# Side-chain substitutions in a minibinder against DNA-deoxyinosine glycosylase

An arginine stands out in the binding site on the target, DNA-deoxyinosine glycosylase. It projects from a surface made largely of loops rich in serine and alanine, and meets acidic side chains of a 71-residue helical minibinder.

Target sequence: MEYVAHEFAPVWNRDSRVLVLGTFPSVKSREQGFYYGHPRNRFWKVTAALLKCRVPETVEEKKKMLLEGHIAVWDVIESCEIEGSSDSSIRNVKANDIGGLLEKSAVKAVFANGDKAYQLYCRYCREQAGMDIVKLPSTSPANAAWQLEDLTRAWRVMEKYL

Starting binder: QSLEEQAEKLLDRFIDAFEAAVKAGRDPASSSVIGSASYVEVARRILKNPDNEDEYDKVKEGVLEWLKENQ

The predicted pose of the binder on its target:
């Protein structure tokens, strides 16, 4: 059982209109110090398609696309205990202050990138945040049943808030 | 094509074979796509945790080691 903590800031500003939440950054993301750093994660391709722009490559390009596109990004878990990489072993969760981000921004809708983030938000964040969450199919390469086209189509529900 | 790309494609085939067998009502272990009962365990771990790319990477590492040994 290991203790892990979130070590980098959310991407957001007062003009953000939607918030996308994952569970906790993957090893690849933590190595890069930024969100969705795994080379096979489709988050950047999906969000670039929604915003009708080129897929960003650098951290600076990614931040710019998100902020100008009014998409905030964070994760549910601030810290927890976990055994290896097993989601079922997650316990002693301390959630990030999602309500605080919502109060400081124009966010009107919250989306979970995957079922685990959805479940954890409902358990630890929903009451304090005061906002329901919409579950989206995960952009993770582990979600192999969902091809890029299908992911993008499902994620288009965000467009009505952008 | 790099060995990593080959491992990723093999993983995709494992998962596709697993899902196809389940949809057809067949035992996934009887699939001839890869010819190994161990691909069932690989696919099952990943499909159980579709949000967990760290688990995906652990499985990919094992496939990659297998590919290196069987070049």
């Amino acid at each position: 059982m290991e203790y892990v903590a979130h070590e980098f800031a959310p991407v957001w500003n007062r003009d953000s209109r939607v918030l996308v939440l994952g569970t906790f950054p993957s090893v690849k993301s933590r190595e890069q110090g930024f969100y969705y750093g795994h080379p096979r994660n489709r988050f950047w391709k999906v969000t670039a398609a929604l915003l009708k722009c080129r897929v960003p490559e650098t951290v600076e390009e990614k931040k710019k696309m998100l902020l100008e596109g009014h998409i905030a990004v964070w994760d549910v878990i601030e810290s927890c205990e976990i055994e290896g990489s097993s989601d079922s072993s997650i316990r002693n969760v301390k959630a990030n202050d999602i309500g605080g981000l919502l109060e400081k921004s124009a966010v009107k809708a919250v989306f979970a990138n995957g079922d685990k983030a959805y479940q954890l938000y409902c358990r630890y964040c929903r009451e304090q945040a005061g906002m329901d969450i919409v579950k989206l199919p995960s952009t993770s390469p582990a979600n192999a049943a969902w091809q890029l086209e299908d992911l993008t189509r499902a994620w288009r529900v965000m467009e009505k808030y952008l | 094509q790099s060995l990593e790309e080959q491992a990723e494609k093999l993983l995709d085939r494992f998962i596709d074979a697993f899902e196809a067998a389940v949809k057809a009502g067949r035992d996934p272990a009887s699939s001839s796509v890869i010819g190994s009962a161990s691909y069932v365990e690989v696919a099952r771990r990943i499909l159980k945790n579709p949000d967990n790319e760290d688990e995906y990477d652990k499985v990919k590492e094992g496939v990659l080691e297998w590919l290196k040994e069987n070049q």

That arginine is target R40, and it faces binder helix 1. Helix 2, the loop after it and the start of helix 3 supply the rest of the binder's interface. All structures and binding effects described here are computed, and none has been measured. Each variant is compared with the parent, the best design up to that point.

1. E8->R + D51->N removes two acids from the binder. E8, in helix 1, forms a salt bridge with target R40, while loop residue D51 lies against target G114 and S138 and hydrogen-bonds to the backbone of D115 and K116. Predicted affinity falls sharply, and the variant has no reliable placement on the target. R8 may repel the target arginine, and a neutral amide may suit those backbone NH groups less well than a carboxylate, but the two effects cannot be separated.

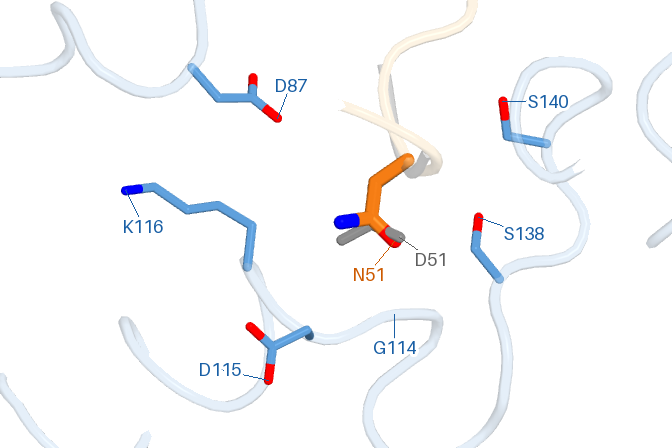
D51->N is shown near target G114, D115, K116 and S138, with the old side chain in gray, the new one in orange and target residues in blue. Throughout, dashed lines are the polar contacts of just the one model drawn; the text counts only contacts that most of the models share.

2. E19->R reverses the charge of a helix 1 residue that only grazes target A145. The substitution is predicted to be harmless but brings no gain, so the parent stays. The arginine now rests against A145, a contact apparently too modest to matter alone.

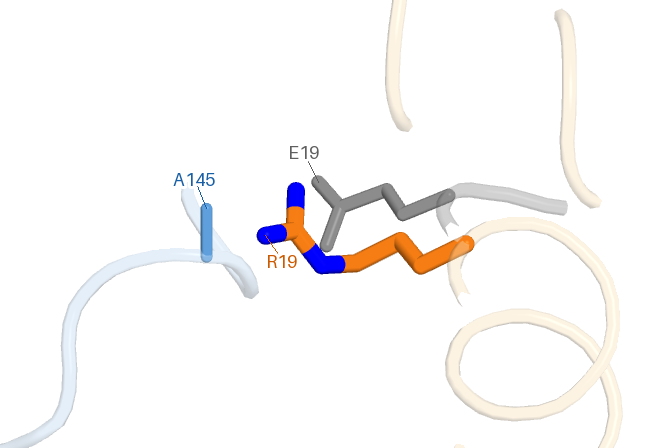
E19->R is shown beside target A145.

3. E53->Y + E55->H puts rings at the start of helix 3. E53 hydrogen-bonds to target S26 and N41 and sits against H38 and P141, and binder E55 hydrogen-bonds to target S85. The pair is predicted to be very harmful, and no convincing complex emerges. Tyrosine may be too bulky for the polar niche around position 53, though the histidine could contribute.

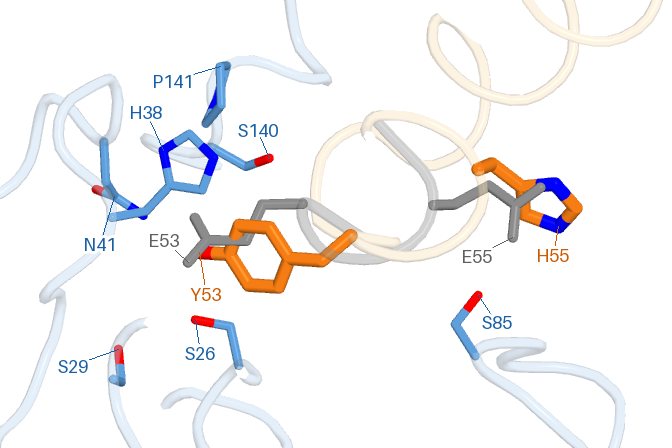
E53->Y + E55->H is laid onto the parent's pose near target S26, H38, N41 and S85.

4. E19->I + D57->Q alters the light contact with target A145 together with helix 3 residue D57, which forms a salt bridge with target K28 and a hydrogen bond with target H38. Predicted affinity falls steeply, leaving the binding mode uncertain. Losing the charge opposite the lysine is a plausible cause, although isoleucine at 19 is not tested alone.

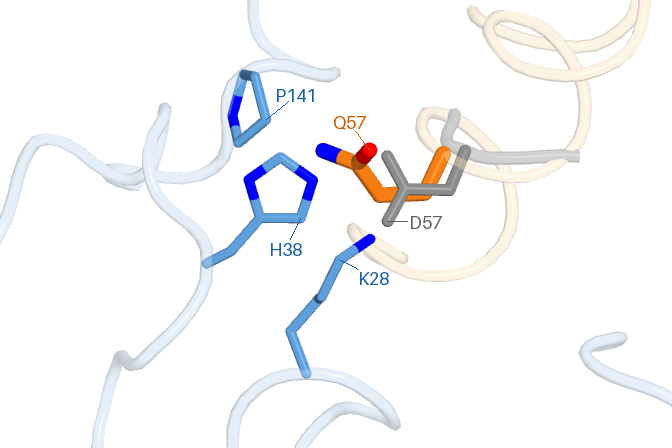
D57->Q is overlaid on the parent's pose beside target K28, H38 and P141.

5. D12->Q + D51->R replaces another salt-bridge partner of target R40, along with the aspartate that holds the backbone of target D115 and K116. A large fall in predicted affinity follows, with no dependable pose. Exposed NH groups at the start of a helix generally favor a small anion, so arginine is probably a poor match. The share due to Q12 is unknown.

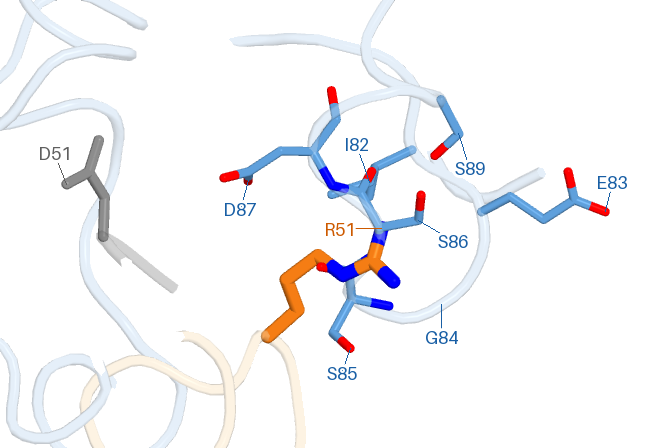
D51->R is laid onto the parent's pose, with target G84, S85, S86 and D87 among the residues drawn.

6. E19->R + E53->D combines the arginine near target A145 with a shorter acid at 53, where glutamate contacts target S26, H38, N41 and P141. Predicted affinity rises, and this variant becomes the parent. R19 lies against A145, while D53 nestles against target H38 and N41 and hydrogen-bonds to N41 and S140. Since E19->R alone changes little, the gain probably comes from aspartate fitting the niche better while keeping the charge.

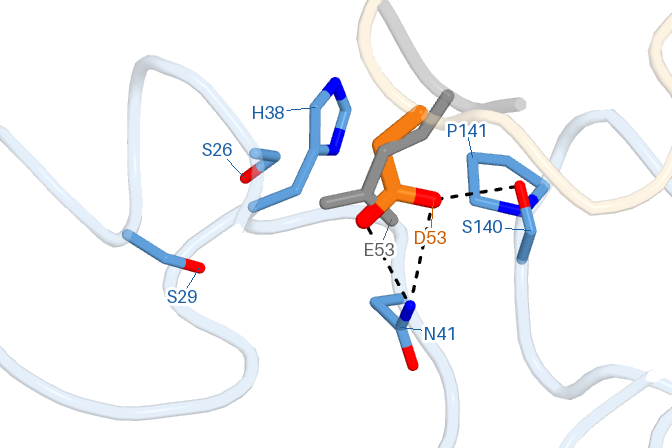
E53->D is shown among target S26, H38, N41, S140 and P141.

7. E55->L + K58->S changes two helix 3 residues that each hydrogen-bond to target S85. The pair is predicted to be harmful and is set aside. Both new side chains merely brush S85, and binder Y56 loses its contact with target A142. This serine seems to prefer a polar partner long enough to reach it.

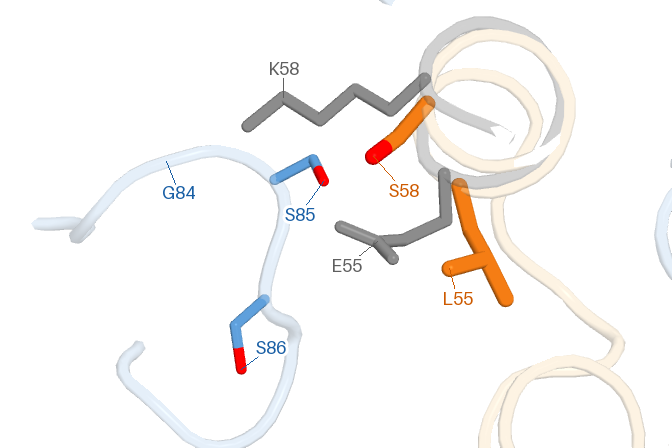
E55->L + K58->S is shown with target G84, S85 and S86.

8. L47->V trims a helix 2 residue that has no lasting contact with the target. Predicted affinity is essentially unchanged, and the parent keeps its leucine. Valine does not engage the target either, which likely explains the indifference.

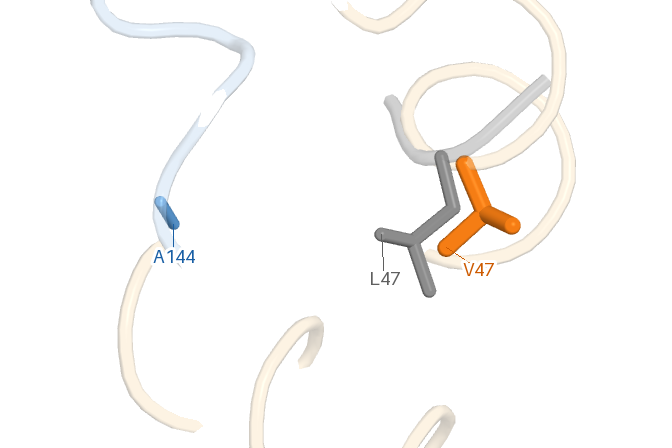
L47->V is shown with target A144.

9. D54->V + Y56->H acts on helix 3. D54 lies against target S26 and V27 and hydrogen-bonds to the V27 backbone, while binder Y56 covers target H38, P141 and A142 and hydrogen-bonds to R40. Predicted affinity falls far below the parent's, and the binder cannot be placed with confidence. Valine's side chain cannot accept a hydrogen bond and histidine offers a smaller ring, so either could be responsible.

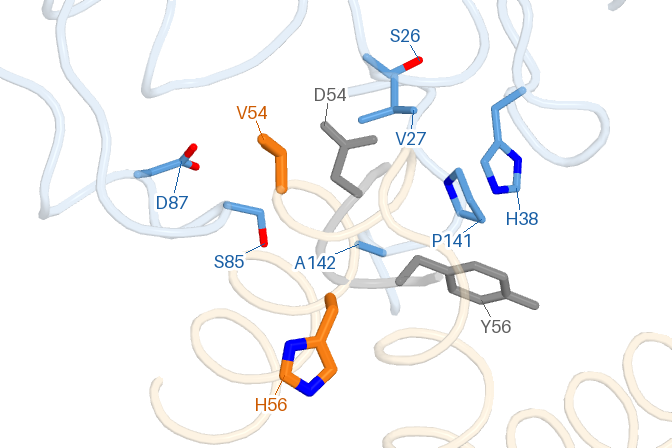
D54->V + Y56->H is overlaid on the parent's pose near target S26, V27, H38, P141 and A142.

10. S31->A + P50->G changes two binder loop residues. S31 makes no steady contact, and P50 forms a main-chain hydrogen bond with the backbone of target N143. Together they are predicted to be harmless, and the parent is retained. Glycine preserves that bond, which suggests the proline ring is dispensable. Binder E55 loses its hydrogen bond to target S85 at no evident cost.

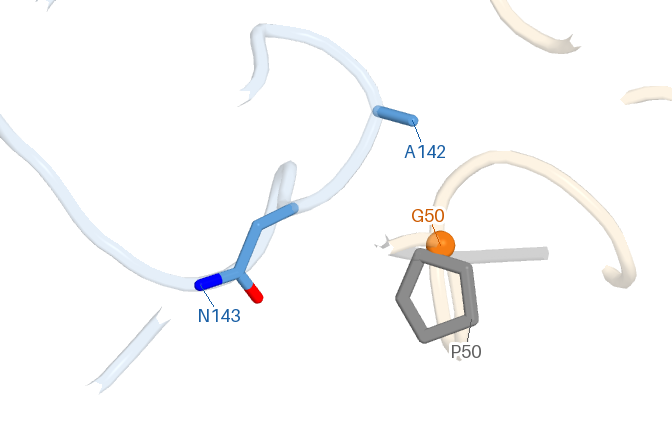
P50->G is shown beside target A142 and N143.

11. D54->S + E55->H exchanges neighboring acids, which hydrogen-bond to the backbone of target V27 and to target S85, respectively. The combination is predicted to be strongly harmful and yields no trustworthy pose. Even a polar serine may be unable to stand in for the carboxylate at 54. However, H55 also appears in variant 3, so it remains a suspect.

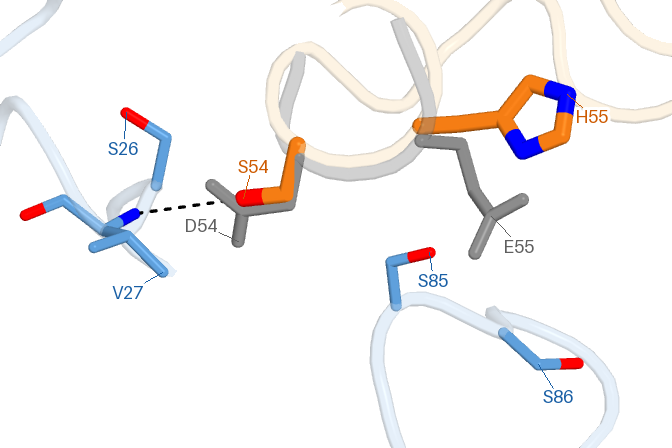
D54->S + E55->H is shown with target S26, V27, S85 and S86.

12. N52->S shortens a loop residue that hydrogen-bonds to target D87 and to the backbone of S85. The substitution is predicted to be helpful and joins the parent. Those bonds disappear, as does binder E55's contact with S85, and the backbone of S52 instead hydrogen-bonds to target S140. A smaller side chain may let the loop settle toward S140, suggesting that where a bond lies can matter more than how many there are.

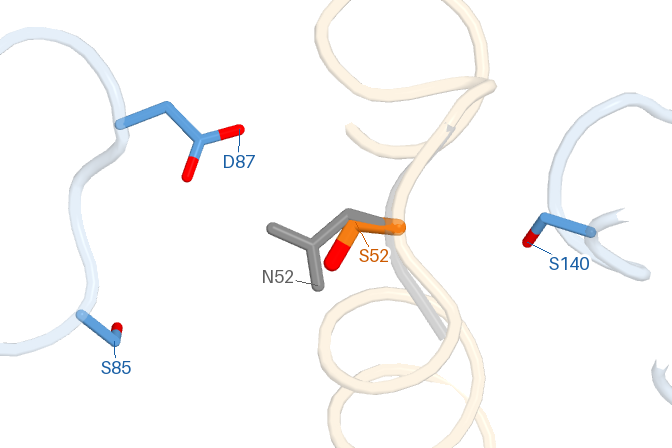
N52->S is shown with target S85, D87 and S140.

13. D51->L places a hydrocarbon where aspartate touches target G114 and S138 and accepts hydrogen bonds from the backbone of D115 and K116. Predicted affinity falls heavily, and no well-defined complex remains. Leucine has a similar branched shape but cannot satisfy those NH groups. This single substitution, consistent with the asparagine and arginine variants, points to a need for the carboxylate.

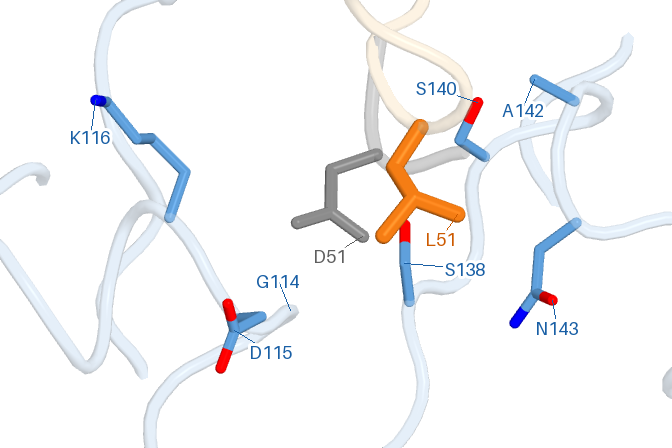
D51->L is shown among target G114, D115, K116 and S138.

14. I46->M + D53->Y changes a helix 2 residue that skims target A142 and A144, plus the aspartate held by target H38, N41 and S140. The prediction is a severe fall in affinity, with the binder's position unresolved. As in variant 3, tyrosine plausibly overfills the niche, but again a second substitution prevents firm attribution.

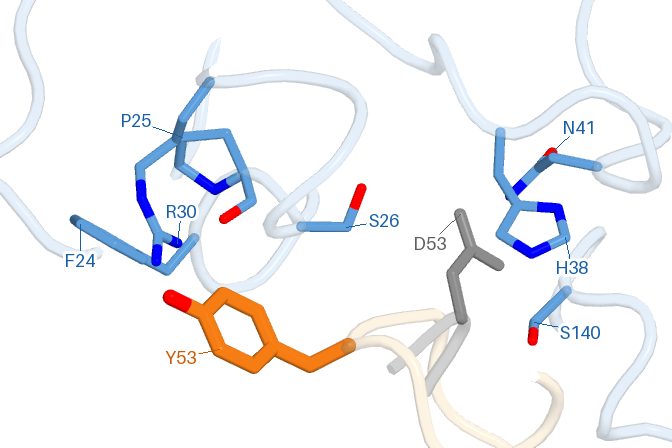
D53->Y is laid onto the parent's pose among target S26, H38, N41 and S140.

15. P50->L replaces the proline that rests on target N143 and bonds to it backbone to backbone. This is predicted to be very harmful. Leucine loses both interactions and makes only glancing contact with target A142. Because glycine is tolerated in variant 10, the likely problem is leucine's bulk rather than the loss of proline's rigidity.

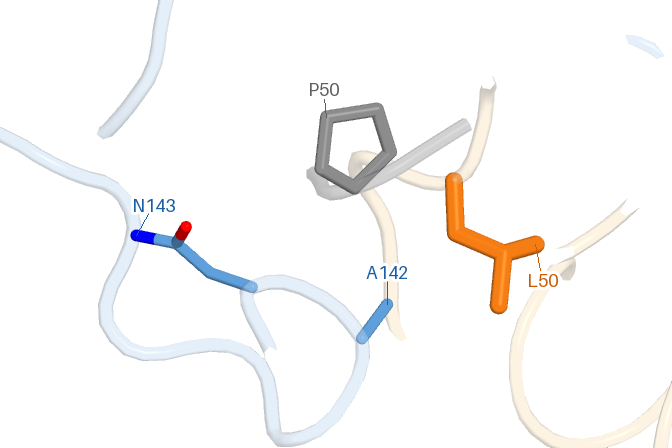
P50->L is shown next to target A142 and N143.

16. F18->I swaps an aromatic ring in helix 1, lying against target A144, for a smaller branched side chain. Predicted affinity rises greatly, making this the new parent. Isoleucine touches the same alanine, so the contacts do not explain the gain. One possibility is that it lets helix 1 sit more comfortably against the target or the binder's own core.

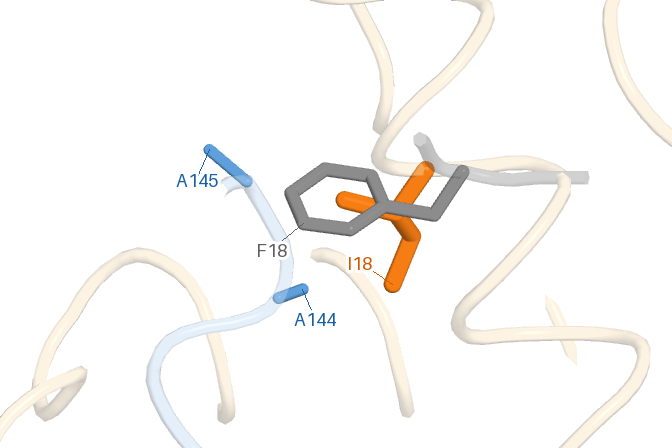
F18->I is shown beside target A144 and A145.

17. I46->L + K58->R makes two conservative substitutions, at residues that now lean on target A142 and S85, respectively. The pair is predicted to be helpful, and both are carried forward. L46 stays against A142, R58 hydrogen-bonds to S85, and binder V22 gains contact with target A145. Better nonpolar fit or the new hydrogen bond could account for the rise, and neither substitution can be credited alone.

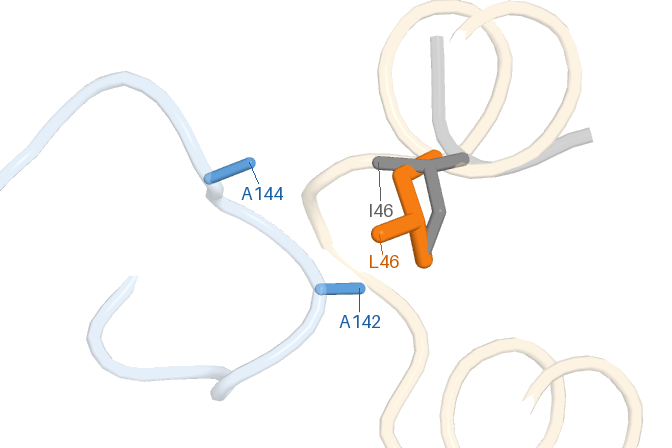
I46->L is shown with target A142 and A144.

18. D54->P puts proline early in helix 3, where aspartate contacts target S26 and hydrogen-bonds to the backbone of target V27. Predicted affinity falls drastically, with no credible bound arrangement. Proline may distort the local backbone, but the simplest reading of the valine, serine and proline variants together is that this position needs its carboxylate.

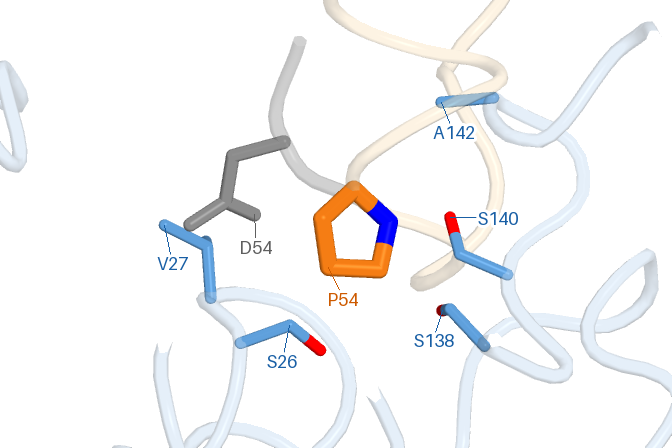
D54->P is overlaid on the parent's pose near target S26 and V27.

19. N49->E adds a charge at a loop position that scarcely reaches target A142. Predicted affinity holds level, so the parent stands. Glutamate hydrogen-bonds to target S86 and S88 and to the backbone of D87 and S88, while binder R58 shifts from the S85 side chain to the backbone of G84 and S85. These extra bonds may only repay the cost of shedding water and approaching the acidic D87.

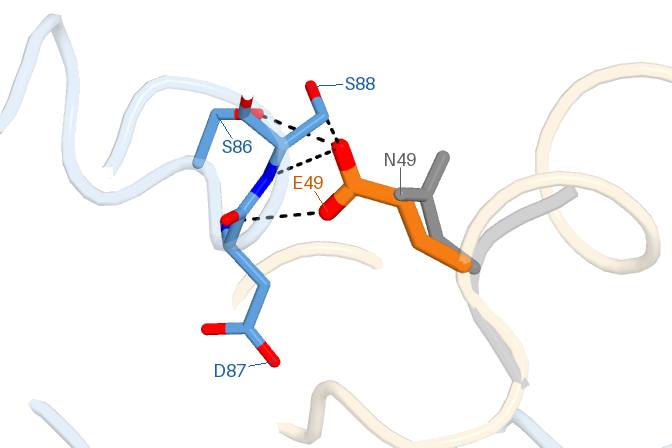
N49->E is shown with target S86, D87 and S88.

The best design overall is variant 17, which carries F18->I + E19->R + I46->L + N52->S + E53->D + K58->R. Its predicted affinity is far above that of the starting binder, and its interface is modelled with confidence.

Final binder: QSLEEQAEKLLDRFIDAIRAAVKAGRDPASSSVIGSASYVEVARRLLKNPDSDDEYDRVKEGVLEWLKENQ

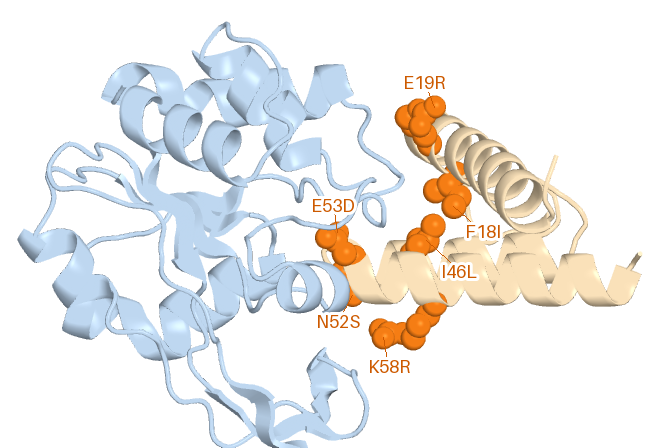
The final complex is shown with the target in pale blue, the binder in pale orange and the side chains that differ from the start as orange spheres.

Against this target, the predictions favor a cluster of short acids in the binder's loop and helix 3. D51 meets the backbone of target D115 and K116, D53 fits among target H38, N41 and S140, D54 holds the backbone of target V27, and D57 pairs with target K28. Single substitutions support positions 51 and 54 most directly, while the evidence for 53 and 57 comes from pairs. Binder D12 and Y56 continue to engage target R40.

Around that cluster, the predictions favor medium-sized aliphatic side chains, with binder I15, I18, V22 and L46 over target A142, A144 and A145. Binder R19 and K23 reach target Q147 beside this patch. The binder loop does best with compact residues, proline or glycine at 50 and serine at 52, and a long polar side chain at 58 appears to suit target S85. The changes to avoid are removing the central carboxylates and adding bulk at 50 or 53, while extra hydrogen bonds to the target loop around D87 bring no predicted benefit in themselves.